# Antibody Fv design against the sugar-specific transcriptional regulator TrmB

The binder, an antibody Fv, covers two adjoining surfaces of the sugar-specific transcriptional regulator TrmB from Haloferacales. Its light-chain domain (VL) lies against a helical face whose hydrophobic side chains are flanked by lysines. Its heavy-chain domain (VH) meets a strand and the acidic loop that follows it.

Target sequence: MQQTVPTIEVPGELNSPAAKLVYLYLTTHDGASITDLQDGLEMKKISLYSILGTLSKRGFVRQDEERYHIAN

Starting design: VH: EVQLQQSGPELVKPGASVKISCKTSGYTSKSLSVYWVKQSLGKSLEWIGGNYSSKGDATYKQFFKGKATLTVDKSSSTAYMELRSLTSEDSAVYYCARWIYIDGRQSEFWGQGTSVTVSS VL: DIVMTQSQKFMSTSVGDRVSVTCKSSQNIVFVVAWYQQKPGQSPKALIYSADTRASGVPDHFTGSGSGTDFTLTISNVQSADLAEYFCQQKYDSPKTFGGGTKLEIK

Modelled complex:
């Protein structure tokens, strides 16, 4: 079985593997809390907040209540 | 048009319980995520806890475990805080608040506050 | 619990001045801090989230800055309507604690 998802695009300007993982996770899920991201990606909270901050500043994600979403 | 309308002031005796309501309107989400804050006269804001999960589970500051019970009723879009075993130290204004994404930005909306006075 | 310290309880300023309210966290919280304005007799109003981003409808003379442990709310060209108490709050971890507040007085 082919597990390619060609319609999922990670912005090319995201050079960090960690940033790409966070973006991809949010693309494939209907929003995620910080806890969801910690559990799903096994990443430390401090790193996740740093990455989410950068992604938010660049317009790739938004936060609604306690959940982060892909912007647009 | 996002609004958080809290129940009215309470004047109660020591040892009693009070249940404050916070009815939300103007925004629909999968969960009713509301948090609560205590403000004693002339003092800072103190985070009590909140209902953050779609299941309605609550998270509390340790001091308020056993003092406060936070619940949500999704069918009426209303959050509740029950305070039990009241003492004069519980006299304060209590706020509900909600952090949401609206109009292309994050915004936070607060209820008008509910005054609780515990008389001797 | 993360402690948020606002070392200045009172500040006095004049209309047209520039004033900075500071807040220090007891640990690195990256930028996960919000600022609130509370006018006498009113509910708090969110001004800044994520350290430097203005909430919807907030005038641009309110500016947030800082990261890590040191955060600043700057009010440029102070107006008489800016008479209020200002609080920081960390949203990094539960309990999501507030600073002790800074009362801004306008002479």
């Amino acid at each position: 079985m082919q597990q390619t998802v060609p319609t999922i695009e990670v912005p090319g300007e995201l050079n960090s593997p960690a940033a790409k993982l966070v973006y991809l996770y949010l693309t494939t899920h209907d929003g995620a809390s910080i806890t969801d991201l910690q559990d799903g990606l096994e990443m430390k909270k401090i790193s996740l907040y740093s990455i989410l901050g950068t992604l938010s500043k660049r317009g790739f994600v938004r936060q609604d209540e306690e959940r982060y979403h892909i912007a647009n | 048009e996002v609004q958080l309308q809290q129940s009215g002031p309470e004047l109660v005796k020591p040892g009693a319980s009070v249940k404050i309501s916070c009815k939300t309107s103007g925004y629909t989400s999968k969960s009713l995520s509301v948090y609560w804050v205590k403000q004693s006269l002339g003092k800072s804001l103190e985070w009590i806890g909140g209902n953050y999960s779609s299941k309605g589970d609550a998270t509390y500051k340790q001091f308020f475990k056993g003092k406060a019970t936070l619940t949500v009723d999704k069918s009426s879009s209303t959050a509740y805080m029950e305070l039990r075993s009241l003492t004069s130290e519980d006299s304060a204004v209590y706020y509900c608040a909600r952090w949401i994404y609206i109009d292309g930005r994050q915004s936070e909306f607060w209820g008008q506050g509910t005054s609780v006075t515990v008389s001797s | 619990d993360i402690v948020m310290t606002q070392s200045q309880k009172f500040m006095s300023t004049s209309v047209g001045d520039r004033v900075s309210v500071t807040c220090k966290s007891s640990q690195n919280i990256v930028f996960v801090v919000a600022w609130y304005q509370q006018k006498p007799g009113q509910s708090p109003k969110a001004l800044i989230y994520s350290a430097d981003t203005r909430a919807s409808g907030v005038p641009d003379h309110f500016t947030g800055s800082g990261s890590g442990t040191d955060f600043t709310l700057t009010i440029s060209n102070v107006q008489s309507a800016d008479l209020a108490e200002y609080f920081c709050q960390q949203k990094y971890d539960s309990p999501k604690t507030f600073g002790g507040g800074t009362k801004l007085e306008i002479k």

All structures and outcomes come from computing and comparing models, not from measurement. Numbering is sequential along each chain, and residues without a VH or VL label belong to the target. Each step is compared with the parent, the best design up to that point.

## 1. VH Y101D, VL F31L and VL Y92F

VH Tyr101 rests on Arg62 and Asp64, VL Phe31 on Tyr49 and Gly53, and VL Tyr92 on Lys45, Ile46 and Tyr49. If these replacements are made, the binder is predicted to bind about equally well, so the parent stays.

VH Asp101 forms a salt bridge with Arg62, and VL Phe92 preserves the ring's packing. However, VL Leu31 loses Tyr49 and VL Asn28 no longer packs against Ile46, so gains and losses may cancel.

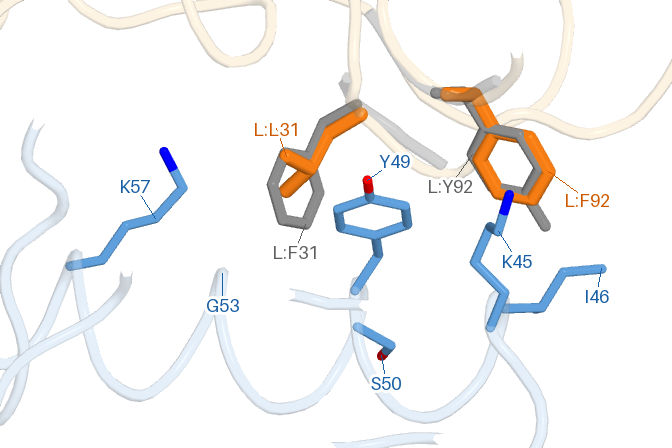
VL Y92F and F31L (old side chains gray, new orange) with target residues in blue, including Lys45, Ile46, Tyr49 and Gly53. Each close-up shows one of several predicted models, with close polar atoms joined by dashes; the text follows the consensus of the predictions, so the two can differ.

## 2. VH K30G, VH R98Y and VL V30F

VH Lys30 grazes Asp30, VH Arg98 forms a salt bridge with Glu65, and VL Val30 sits against Ile46 and Ser50. With these replacements, predicted binding gets far worse.

The variant cannot be placed reliably on the target. A lost charge pair or crowding at the helix could be responsible.

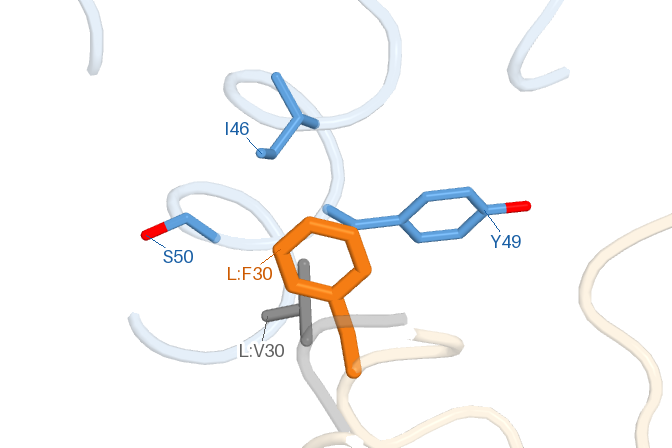
VL V30F with target Ile46, Tyr49 and Ser50.

## 3. VH R98N, VH I100R and VL V32W

VH Arg98 pairs with Glu65, VH Ile100 brushes Asp64 and Glu65, and VL Val32 leans on Tyr49. If this set is applied, binding is expected to drop sharply.

No dependable arrangement emerges. An arginine at VH 100 apparently cannot rescue a variant that both lacks VH Arg98 and adds bulk beside Tyr49.

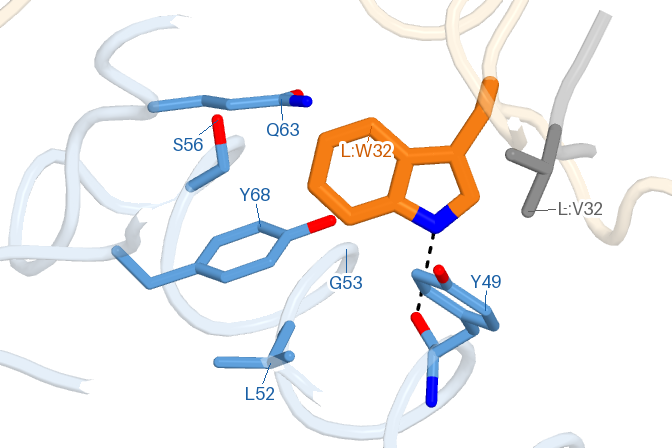
VL V32W with target residues including Tyr49, Leu52, Gly53 and Gln63.

## 4. VH R98F, VH I100L and VL V32I

The same positions change, with milder replacements for VH Ile100 near Glu65 and VL Val32 on Tyr49, while VH Arg98 again loses its charge. For this variant, the modelled interface binds far worse.

Its placement is uncertain. Removal of VH Arg98 is common to steps 2 to 4, suggesting that its salt bridge matters, although none isolates it.

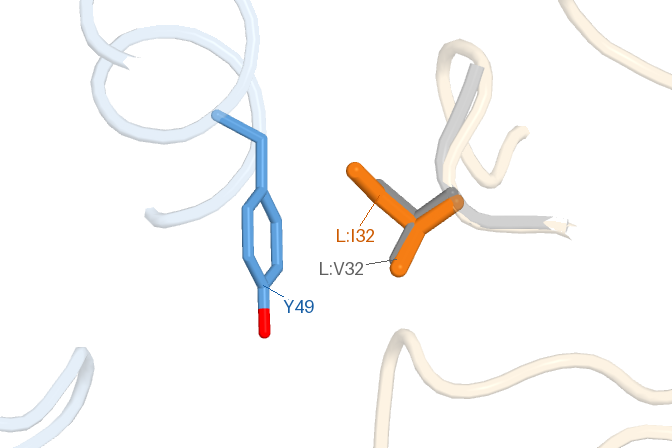
VL V32I with target Tyr49.

## 5. VH S29T, VL V30S and VL Y92W

VH Ser29 hydrogen-bonds to Glu65, while VL Val30 and VL Tyr92 both cover Ile46. Predicted engagement of the target wanes steeply.

The model yields no trustworthy contacts. Serine offers less hydrophobic surface than valine, and tryptophan may be too large for the site of VL Tyr92.

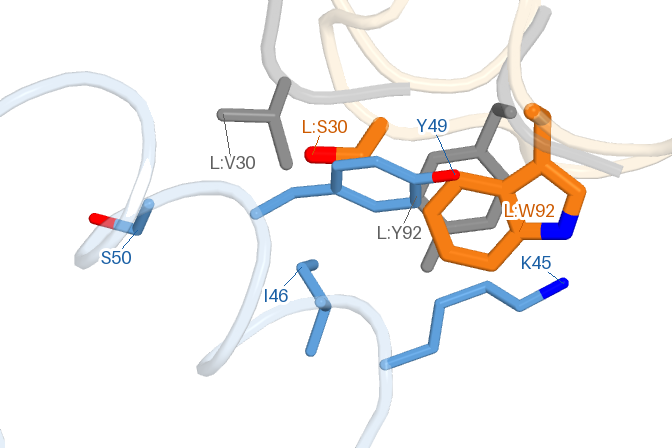
VL Y92W and V30S with target Lys45, Ile46, Tyr49 and Ser50.

## 6. VH W99Y, VH I100G and VL T53E

In CDR-H3, VH Trp99 bonds backbone to backbone with Glu65, which VH Ile100 only skims. VL Thr53 hydrogen-bonds to Lys57. If these replacements are made, the binder is predicted to bind worse.

VH Tyr99 still touches Glu65 but lacks the backbone bond, and VH Tyr101 loses its own to Asp64. VL Glu53 scarcely reaches Lys57 despite their opposite charges. The flexible glycine may loosen CDR-H3.

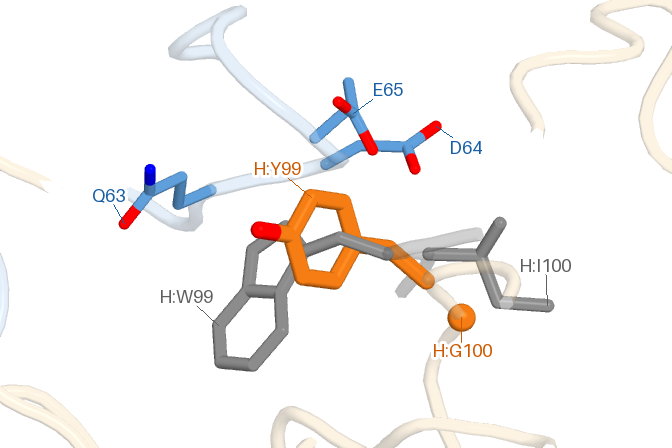
VH W99Y and I100G with target Gln63, Asp64 and Glu65.

## 7. VH Y101W, VH Q106N and VL Y92F

VH Tyr101 lies over Arg62 and Asp64, VH Gln106 hydrogen-bonds to Gln63, and VL Tyr92 bonds to the Ile46 backbone. Here predicted binding gets better, and the variant becomes the parent.

VH Trp101 keeps the tyrosine's contacts, VH Asn106 holds only the backbone of Gln63, and VH Ser33 gains a backbone bond to Glu65. VL Phe92 keeps its packing and bonds through its backbone to Lys45. The broader indole may cover the strand better, but no replacement can be credited alone.

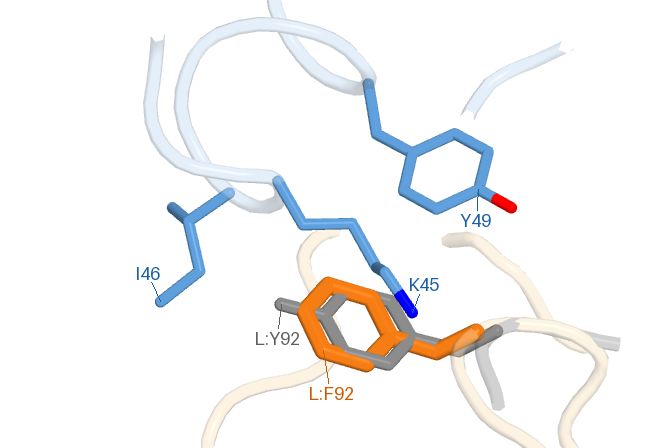
VL Y92F with target Lys45, Ile46 and Tyr49.

## 8. VH Y27R, VH W99N and VL D52Q

VH Tyr27 and VH Trp99 pack and hydrogen-bond with Asp64 and Glu65, respectively, and VL Asp52 pairs with Lys57. If this set is applied, computed binding goes down.

These interactions vanish or become marginal, and VH Asn106 releases Gln63. VH Arg27 finds no stable partner, so positive charge near the acidic loop seems insufficient in itself.

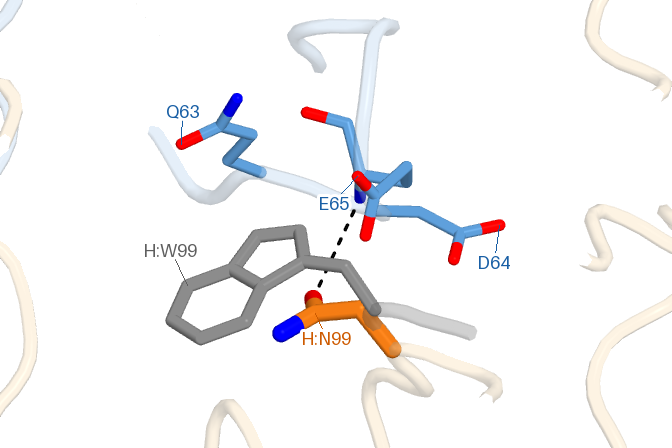
VH W99N with target Gln63, Asp64 and Glu65.

## 9. VL N28L and VL F92V

VL Asn28 lightly touches Ile46, and VL Phe92 in CDR-L3 nestles against Lys45, Ile46 and Tyr49. For this variant, the interface is predicted to bind far worse.

The complex has no well-defined geometry. Valine is hydrophobic but probably too short to fill the ring's place.

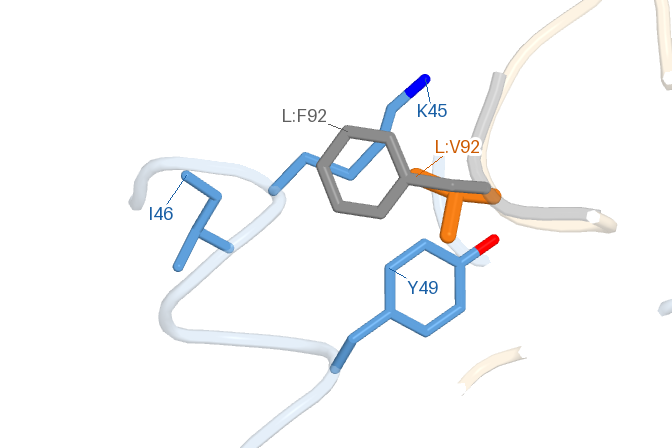
VL F92V, laid onto the parent's pose, with target Lys45, Ile46 and Tyr49.

## 10. VH S31T, VH S33D and VH I100L

VH Ser31 and VH Ser33 in CDR-H1 hydrogen-bond to Glu65, which VH Ile100 hardly contacts. Modelled engagement intensifies, and all three replacements pass into the new parent.

VH Thr31 keeps its bond, and VH Leu100 now packs against Glu65. VH Asp33 adds a hydrogen bond to the Glu66 backbone. The closer fit plausibly outweighs repulsion between this aspartate and Glu65.

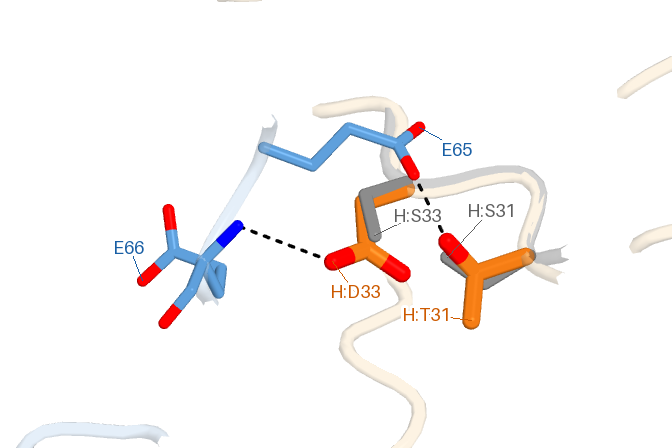
VH S33D and S31T with target Glu65 and Glu66.

## 11. VH K55L, VL D52S and VL F92Q

VH Lys55 hydrogen-bonds to Thr35, VL Asp52 pairs with Lys57, and VL Phe92 covers the helical patch around Ile46. If these replacements are made, the binder is expected to bind far worse.

No reliable binding mode is found. Removing polar anchors together with the aromatic ring may leave too little to position the Fv.

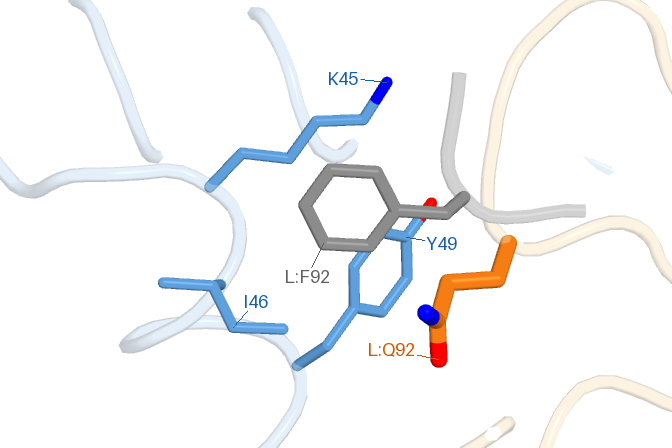
VL F92Q with target Lys45, Ile46 and Tyr49.

## 12. VH S29L and VH S53T

VH Ser29 and VH Ser53 make glancing contact with Glu65 and Arg67, respectively. When it comes to this pair, predicted binding gets worse.

Neither new residue holds a contact. Glu65 also loses its salt bridge with VH Arg98 and its bond to the VH Asp33 backbone, suggesting that peripheral bulk disturbs the centre of the interface.

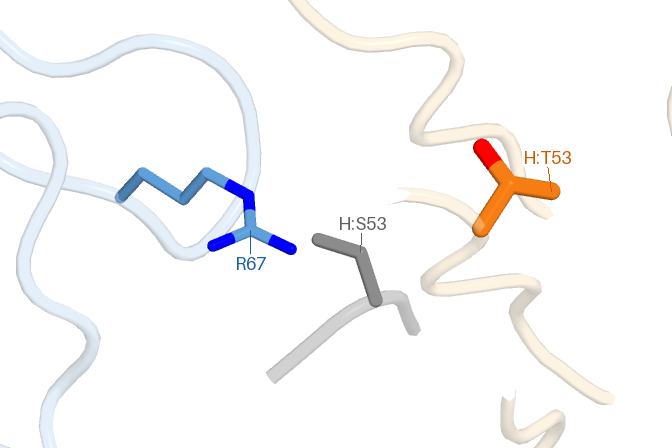
VH S53T with target Arg67.

## 13. VH K30Y, VH W101L and VL V32M

In this parent VH Lys30 forms a salt bridge with Asp30. VH Trp101 covers Arg62 and Asp64, and VL Val32 meets Tyr49. If this set is applied, binding is predicted to fall.

VH Leu101 and VL Met32 retain their partners, but VH Tyr30 has none. The lost salt bridge or the smaller surface of leucine may outweigh packing gained elsewhere, on Glu66 and Ile46.

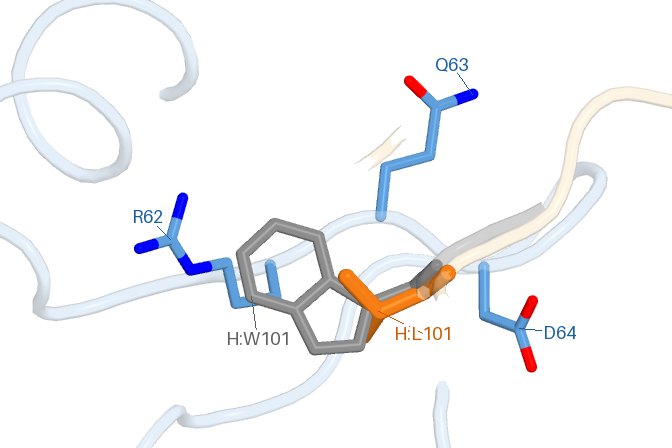
VH W101L with target Arg62, Gln63 and Asp64.

## 14. VH D33K, VH W99D and VL D52Y

VH Asp33 bonds to Glu65 and Glu66, VH Trp99 contacts Gln63 and Glu65, and VL Asp52 pairs with Lys57. For this variant, the computed interface binds worse.

VH Lys33 drops the Glu66 bond, and VL Tyr52 leaves Lys57. VH Asp99 keeps its backbone bond but gives up Gln63 and brings negative charge near Glu66. Gains elsewhere, including a bond from VH Ser54 to Asp36, apparently do not compensate.

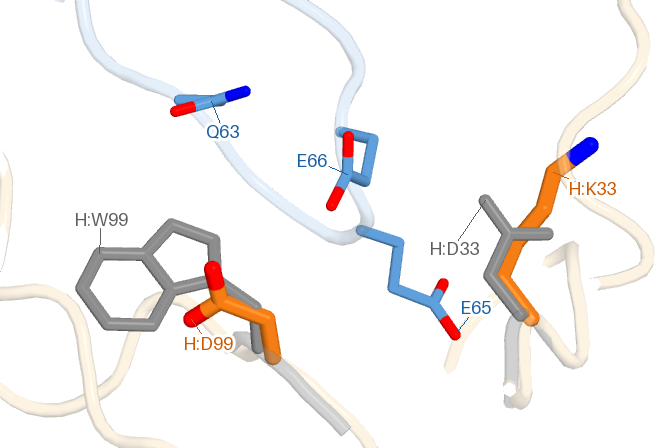
VH W99D and D33K with target Gln63, Glu65 and Glu66.

## 15. VH S54D and VH W99F

VH Ser54 in CDR-H2 sits at the fringe of target Ser33, Asp36 and Arg67. VH Trp99 rests on Gln63 and bonds to the Glu65 backbone. Predicted engagement strengthens, and both replacements are kept.

VH Asp54 forms a salt bridge with Arg67, while VH Phe99 preserves the tryptophan's contacts. The charge pair is a plausible cause, though neither replacement is tested alone.

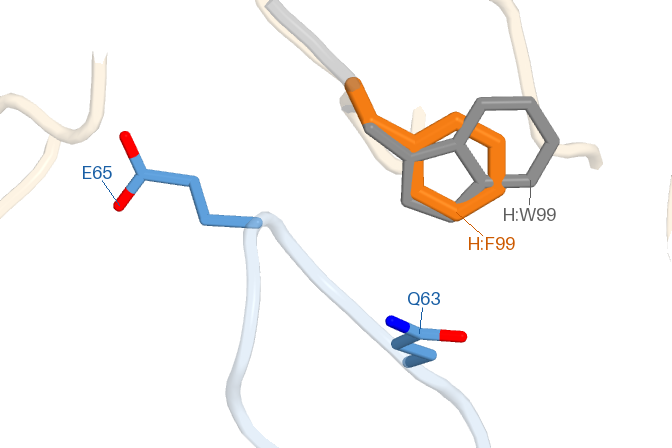
VH W99F with target Gln63 and Glu65.

## The resulting design and what the target favors

Step 15 gives the best design, predicted to bind far better than the start through a confidently modelled interface. It carries VH S31T, S33D, S54D, W99F, I100L, Y101W and Q106N, together with VL Y92F.

Final design: VH: EVQLQQSGPELVKPGASVKISCKTSGYTSKTLDVYWVKQSLGKSLEWIGGNYSDKGDATYKQFFKGKATLTVDKSSSTAYMELRSLTSEDSAVYYCARFLWIDGRNSEFWGQGTSVTVSS VL: DIVMTQSQKFMSTSVGDRVSVTCKSSQNIVFVVAWYQQKPGQSPKALIYSADTRASGVPDHFTGSGSGTDFTLTISNVQSADLAEYFCQQKFDSPKTFGGGTKLEIK

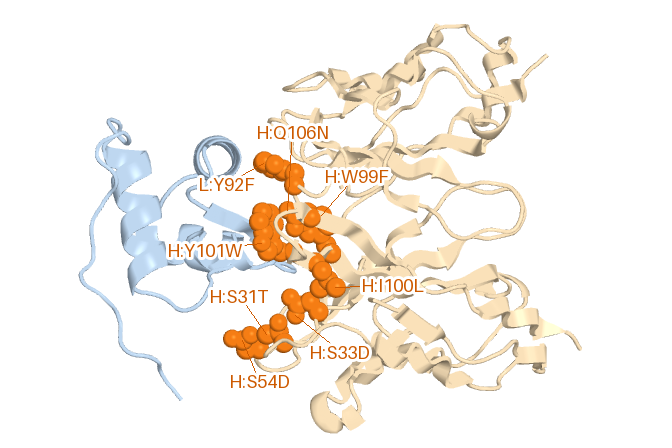
The final complex, with the target pale blue, the binder pale orange and side chains that differ from the start as orange spheres.

Because replacements come in groups, preferences at single positions are inferences. On the strand and loop, the predictions favor surrounding Glu65 with arginine at VH 98, a hydroxyl at VH 31 and leucine at VH 100. They also favor aromatic rings at VH 99 and 101 with their backbone hydrogen bonds intact. Although the loop is acidic, aspartates suit VH 33 and 54, where both pair with Arg67 in the final model.

On the helix, the predictions favor phenylalanine or tyrosine at VL 92 and compact hydrophobic residues at VL 30 and 32, covering Ile46 and Tyr49. Charge pairs frame this patch: VL Asp52 with Lys57 and, though never varied, VL Asp93 with Lys45 and VL Lys96 with Glu66.

The predictions disfavor variants that remove VH Arg98 or VL Asp52, put small polar residues at VH 99 or glycine at VH 100, enlarge VH Ser29 and VH Ser53, or exchange the six-membered ring at VL 92 for a larger or non-aromatic side chain.